Engineer: The target is the bacterial glutaconyl-CoA decarboxylase gamma subunit, or one domain of it: MSMEITAPMPGKIAGITVSVGNQVKEEDEVIIMDAMKMEISVYAPGAGTVKEIKVKVGDSVNEGQVLAILE

The starting binder is a nanobody: EVQLVESGGGLVQPGGSLRLSCAASGFPISKYVMSWVRQAPGKGLEWIGRISTKGEKRYNPSLKSLVTISRDNSKNTLYLQMNSLRAEDTATYYCAREDPVYYGLAYWGQGTTVTVSS

Here is the predicted structure of the unmutated complex.
Amino acid sequence: MSMEITAPMPGKIAGITVSVGNQVKEEDEVIIMDAMKMEISVYAPGAGTVKEIKVKVGDSVNEGQVLAILE
Amino acid sequence: EVQLVESGGGLVQPGGSLRLSCAASGFPISKYVMSWVRQAPGKGLEWIGRISTKGEKRYNPSLKSLVTISRDNSKNTLYLQMNSLRAEDTATYYCAREDPVYYGLAYWGQGTTVTVSS
Repeated sequence: MSMEITAPMPGKIAGITVSVGNQVKEEDEVIIMDAMKMEISVYAPGAGTVKEIKVKVGDSVNEGQVLAILE
Repeated sequence: EVQLVESGGGLVQPGGSLRLSCAASGFPISKYVMSWVRQAPGKGLEWIGRISTKGEKRYNPSLKSLVTISRDNSKNTLYLQMNSLRAEDTATYYCAREDPVYYGLAYWGQGTTVTVSS
């Protein structure tokens, strides 16, 4: 079933390191965020294939906002 | 156990160069996003930059022209090359490892102090 990749805190999308169709493993970097004057990684919570990326570089996001979907 | 030990700090004249080292133990440095952060006396933390597991480097835009991050996986060591140093670059410099579970910079070294003074 699908898994959601969510923002761990408010911030801005600084980079996207995967594309739709890529396979990822648990703890792979998926998205880079600007938060608190540094860049942090958002990681895959489990293995899967990237089904959808819901954000683009430059988007501001809230804590808990869905950034991408794995299946 | 995870340990990070910075070295290479010291006194340097304005305009000088210095390379800092961060020796890692307890984990392979190539498998984690690694960062450099600094703290000037009486100031907050300032992020310098990071190197990804794939070797992609990203820098604080205000420092990008002054610094280069690299690593040597065979020595399990992260480096920070600093050039054209100025008095405002006086700080304690830390390396840090990002943690996928706890987000952000979870493991830090003790720091190495750089003093830029004529």

Where does it sit?

Analyst: It covers target strand residues A14, I32, M38 to S41 and Y43, and loop residues including P8 and the acidic E27 and E29. Numbering is sequential along each chain, with no antibody scheme. Every structure and outcome here is a computed prediction, with no laboratory measurement behind it. Each design is made from the best binder so far, the incumbent, and compared with it.

Engineer: In CDR2, binder R58 forms a salt bridge with target E39, lies against I32 and E39, and hydrogen-bonds to the A14 backbone. What's the predicted binding outcome of R to F at position 58?

Analyst: A large reduction, and the binder can no longer be placed with confidence. A phenyl ring supplies neither charge nor a hydrogen bond donor, which probably accounts for the loss.

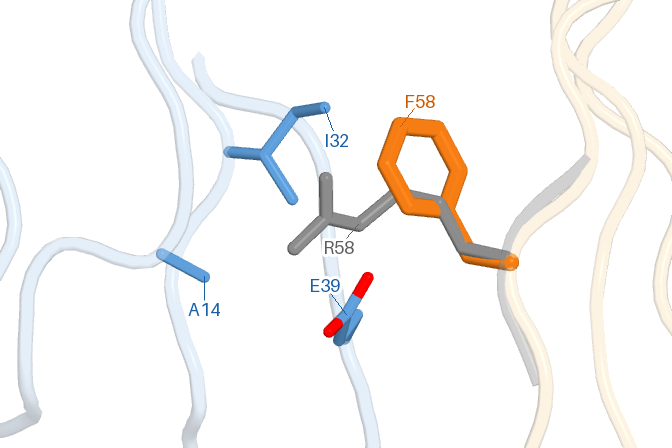
R to F at position 58, overlaid on the earlier pose near target A14, I32 and E39, with the old side chain gray, the new one orange and target residues blue. Dashes in these pictures mark polar contacts in a single prediction; only those that persist from model to model count as bonds in the text.

Engineer: Binder V33 grazes target E29, S41 and Y43. Binder E98 rests on target I40 and hydrogen-bonds to Y43 and to both backbone and side chain of S41. Is V to L at position 33, with E to Y at position 98, expected to enhance or reduce affinity?

Analyst: Expected to reduce it sharply, with no dependable pose. Disrupting the glutamate's hydrogen bonds is a plausible cause, but the two replacements can't be separated.

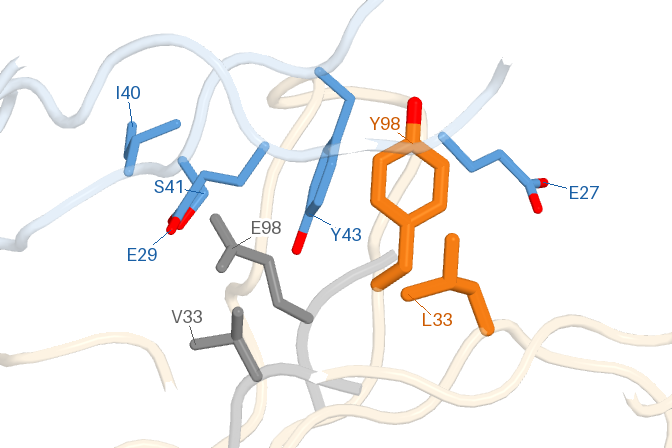
V to L at position 33 and E to Y at position 98, with target E27, E29, I40, S41 and Y43.

Engineer: Binder R50 makes a salt bridge to target E29, a hydrogen bond to S41 and contact with I32, while binder G104 just reaches target I40. Is predicted binding preserved with R to K at position 50 and G to M at position 104?

Analyst: No, it's greatly reduced, and the placement is uncertain. Lysine keeps the charge but may not bridge several partners as arginine does, or methionine may crowd the interface.

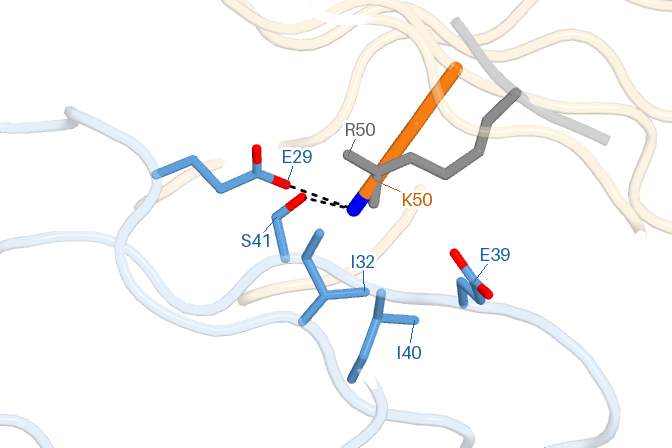
R to K at position 50, with target E29, I32 and S41.

Engineer: Binder P100 sits against target E27 and Y43, and binder R58 engages target A14, I32 and E39. What's the predicted outcome of R to Y at position 58 plus P to I at position 100?

Analyst: A steep drop, without a reliable complex. Tyrosine can't form the salt bridge, and removing proline may also loosen CDR3.

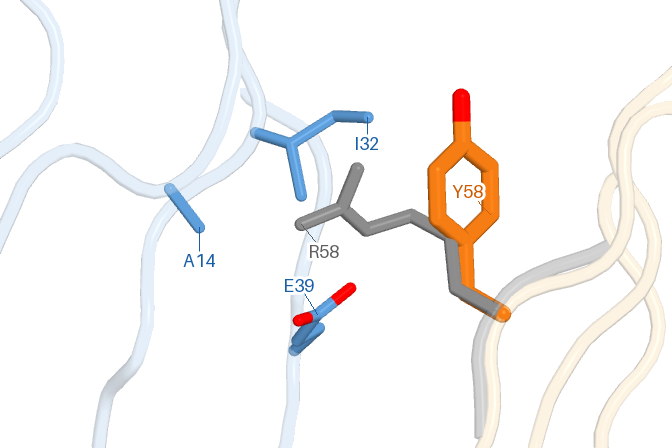
R to Y at position 58, overlaid on the earlier pose beside target A14, I32 and E39.

Engineer: In CDR3, binder Y103 leans on target P8 and Y43. Is Y to L at position 103 expected to be affinity-enhancing or affinity-reducing?

Analyst: Expected to be neither, so the incumbent stays. Leucine keeps target P8 and trades Y43 for M9, suggesting that the aromatic ring is dispensable.

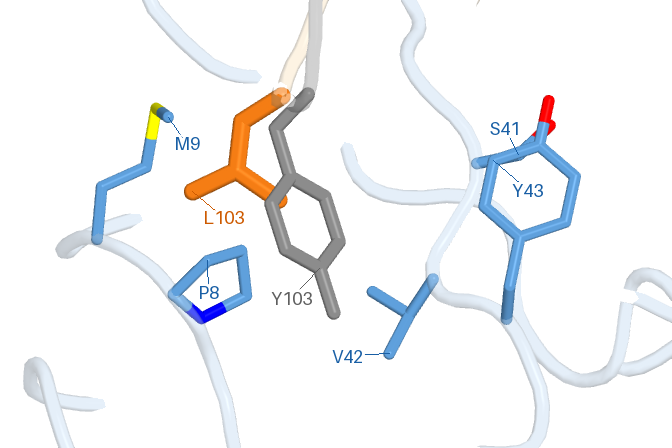
Y to L at position 103, with target P8, M9 and Y43.

Engineer: In CDR1, binder V33 only brushes target E29, S41 and Y43. Is modelled binding preserved with V to H at position 33?

Analyst: No, it's much reduced, and no trustworthy pose emerges. Both designs that enlarge this residue fare badly, so space may be tight despite valine's light contact.

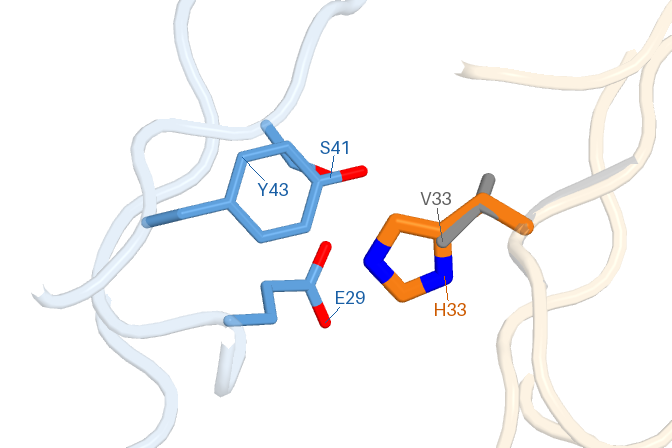
V to H at position 33, overlaid on the earlier pose near target E29, S41 and Y43.

Engineer: Back at binder Y103, against target P8 and Y43, what's the predicted binding outcome of Y to V at position 103?

Analyst: An improvement, and this design becomes the incumbent. Valine touches target P8 and M9. A compact, branched side chain may suit that nonpolar patch, though leucine reaches the same residues without a gain, so contacts alone don't explain it.

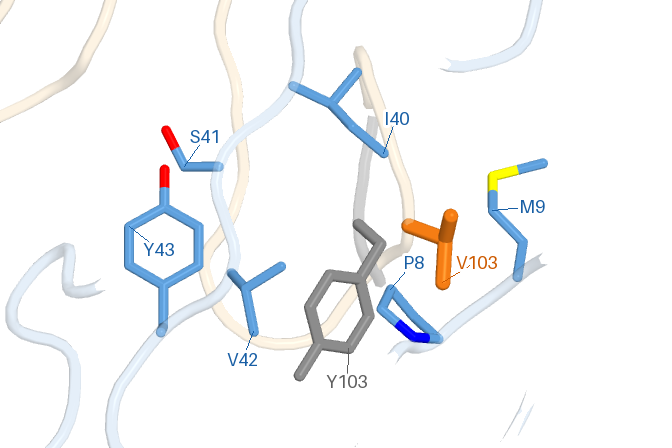
Y to V at position 103, with target P8, M9, I40 and Y43.

Engineer: Binder D99 has only marginal contact with target Y43. Is D to Y at position 99 expected to raise or lower affinity?

Analyst: Expected to lower it greatly, leaving the pose unresolved. So slight a contact doesn't explain that. Aspartate might support the shape of CDR3.

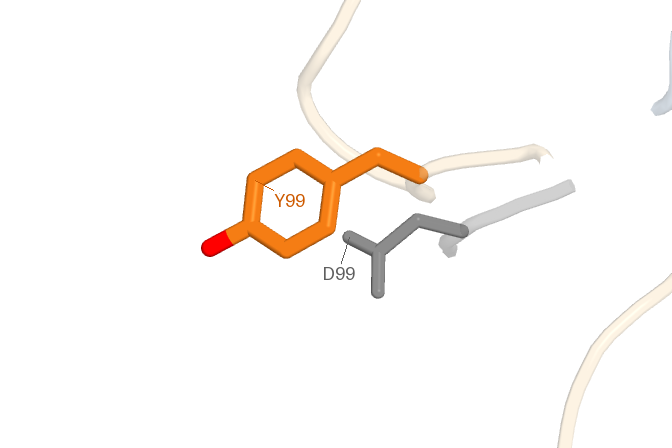
D to Y at position 99, with no target residue close enough to draw.

Engineer: Binder E98 contacts target I40 and hydrogen-bonds to S41 and Y43, while binder V101 skims target E27. Does predicted binding survive E to Q at position 98 with V to E at position 101?

Analyst: No, it falls a long way, with no convincing placement. Glutamine turns a hydrogen bond acceptor into a donor, and the new glutamate may repel target E27. Either could be responsible.

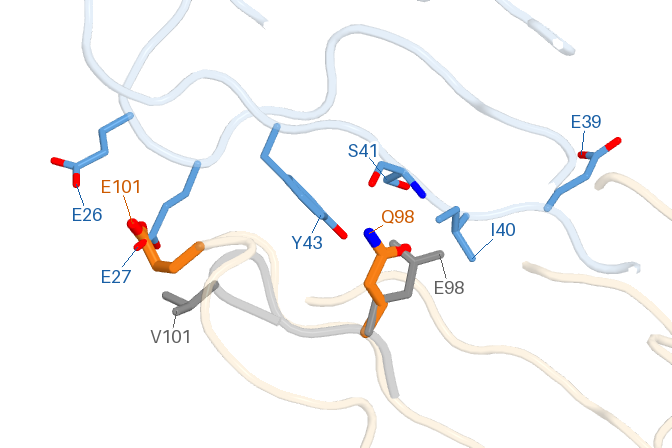
E to Q at position 98 and V to E at position 101, overlaid on the earlier pose near target E26, E27, S41 and Y43.

Engineer: Binder P100 rests against target E27 and Y43. What's the computed outcome of P to M at position 100?

Analyst: A large reduction. Methionine meets the same residues, but binder R50 loses contact with target I32. Proline's rigidity may help seat the wider interface.

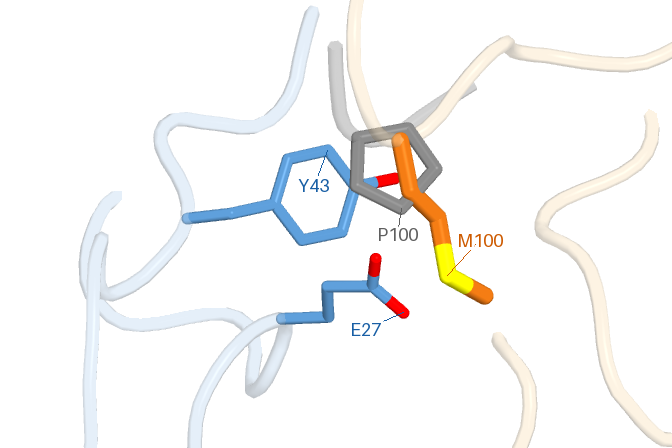
P to M at position 100, with target E27 and Y43.

Engineer: Binder V103 contacts target P8 and M9, and binder G104 lightly touches target M36 and I40. Is V to I at position 103, with G to N at position 104, expected to enhance or reduce affinity?

Analyst: Expected to reduce it heavily, and the pose is unreliable. Position 104 may need glycine's small size or backbone freedom, although isoleucine could contribute to the loss.

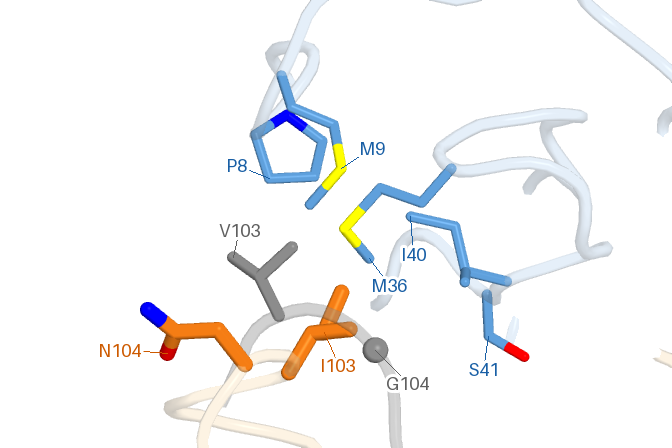
V to I at position 103 and G to N at position 104, with target P8, M9, M36 and I40.

Engineer: Neither binder M34 in CDR1 nor Y102 in CDR3 touches the target consistently. Is predicted binding preserved with M to I at position 34 and Y to K at position 102?

Analyst: Preserved and improved, so both join V103 in the incumbent. Neither new residue makes a steady contact that would explain it. Isoleucine might adjust the binder's core, or lysine complement the acidic target, but neither can be credited alone.

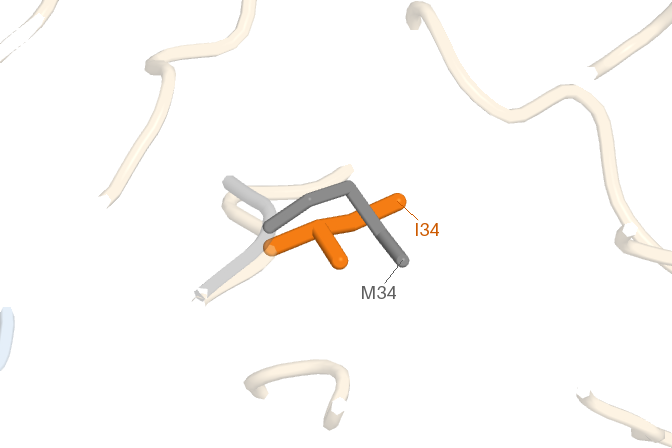
M to I at position 34, with no target residue near enough to show.

Engineer: Binder R58 still holds target A14, I32 and E39. What's the predicted binding outcome of R to A at position 58?

Analyst: A severe reduction, with no well-defined complex. Since a small residue fails as the aromatics do, losing arginine's interactions seems a likelier cause than crowding.

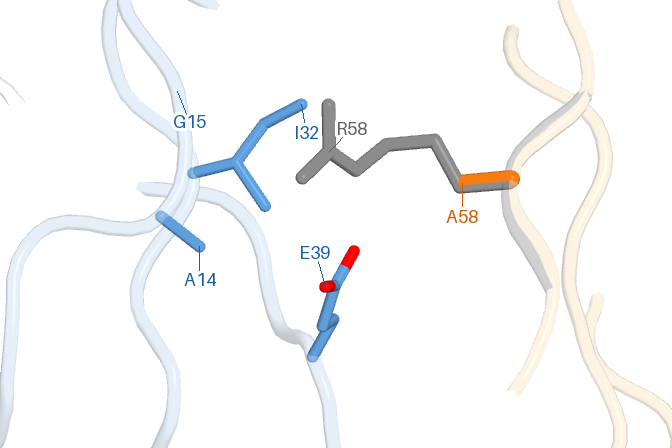
R to A at position 58, overlaid on the earlier pose near target A14, G15, I32 and E39.

Engineer: In CDR3, binder L105 lies against target M38. Is L to F at position 105 expected to strengthen or weaken binding?

Analyst: Expected to weaken it, though less drastically than the losses so far. Phenylalanine keeps target M38, which binder L45 now also touches, and binder E98 adds packing against target S41. The added contacts don't explain the decline; perhaps the rigid ring fits less comfortably.

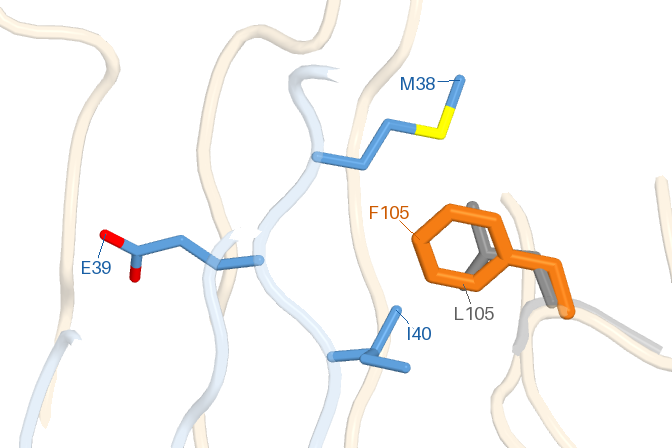
L to F at position 105, with target M38, E39 and I40.

Engineer: Binder R58 engages target A14, I32 and E39, and binder G104 grazes target M36 and I40. Is modelled binding preserved with R to Y at position 58 and G to D at position 104?

Analyst: No, it's far weaker, with no credible pose. Losing arginine could be enough, so this says little about aspartate itself.

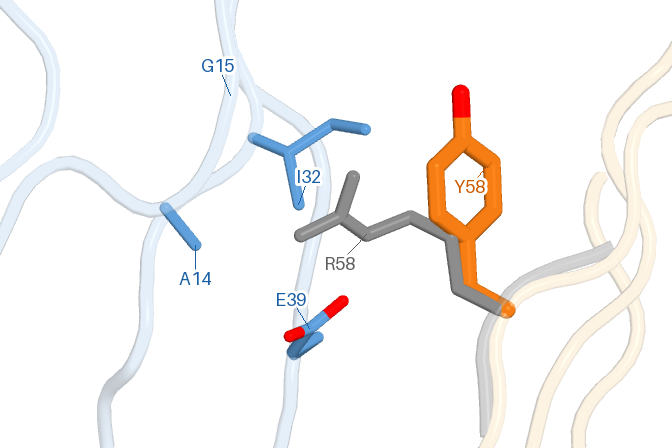
R to Y at position 58, overlaid on the earlier pose beside target A14, G15, I32 and E39.

Engineer: Binder V101 makes only glancing contact with target E27. What's the predicted binding outcome of V to K at position 101?

Analyst: An improvement, and the replacement is carried into the incumbent. Lysine forms salt bridges with target E26 and E27 and lies along E27, while binder V103 loses target M9. Pairing with this acidic loop probably outweighs that loss.

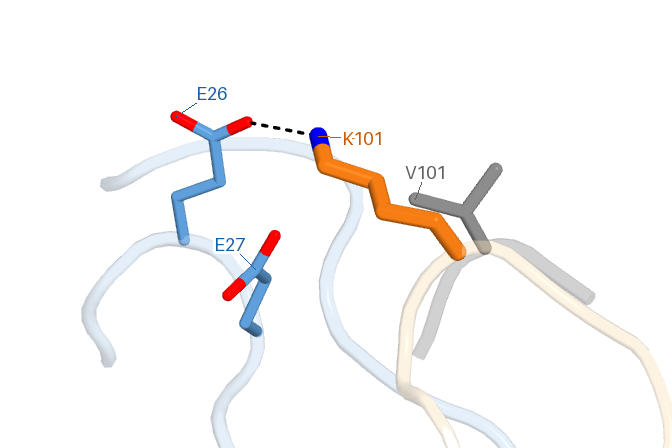
V to K at position 101, with target E26 and E27.

Engineer: Given binder R58's contacts with target A14, I32 and E39, is R to V at position 58 expected to enhance or reduce affinity?

Analyst: Expected to reduce it greatly. Valine scarcely reaches target E39. Binder R50 leaves target I32 to contact E39 and hydrogen-bond to its backbone, binder E98 loses its bond to the target S41 side chain, and binder V103 regains target M9. This rearrangement apparently can't make up for the arginine.

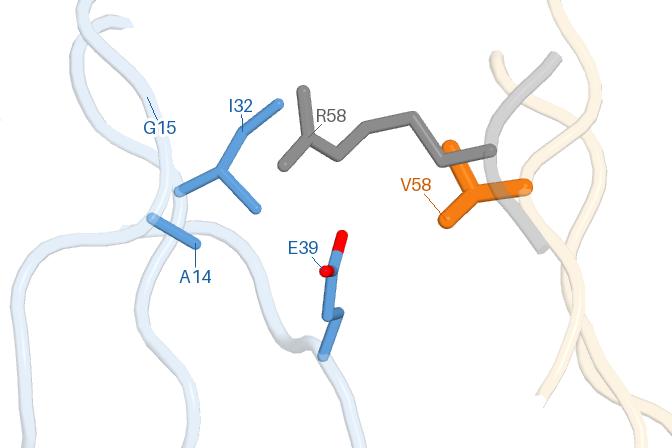
R to V at position 58, with target A14, G15, I32 and E39.

Engineer: Which design ranks best overall?

Analyst: The one carrying I34, K101, K102 and V103: EVQLVESGGGLVQPGGSLRLSCAASGFPISKYVISWVRQAPGKGLEWIGRISTKGEKRYNPSLKSLVTISRDNSKNTLYLQMNSLRAEDTATYYCAREDPKKVGLAYWGQGTTVTVSS

Its predicted binding is far better than the start's, and its interface is modelled with confidence.

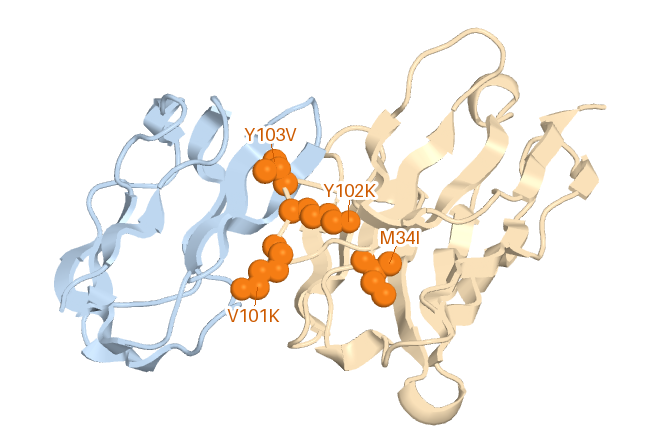
The whole final complex, with the target pale blue, the binder pale orange and side chains that differ from the start as orange spheres.

Engineer: What does this target want from a binder?

Analyst: The predictions favor long, positive side chains facing its glutamates: binder R50 at target E29, binder R58 at target E39, and binder K101 at target E26 and E27. The case for R58 is firmest, as every design replacing it fares far worse. Binder E98 supplies hydrogen bonds to target S41 and Y43, though it and R50 are only ever replaced alongside another residue.

Around these, the predictions favor nonpolar contacts: a compact binder V103 on target P8, a rigid binder P100 on target E27 and Y43, and an aliphatic binder L105 on target M38, which the unvaried framework W47 also covers. They favor keeping binder I34 and K102 as a pair. They argue against larger residues at binder positions 33, 99, 100 and 105 and, less certainly, against giving up G104.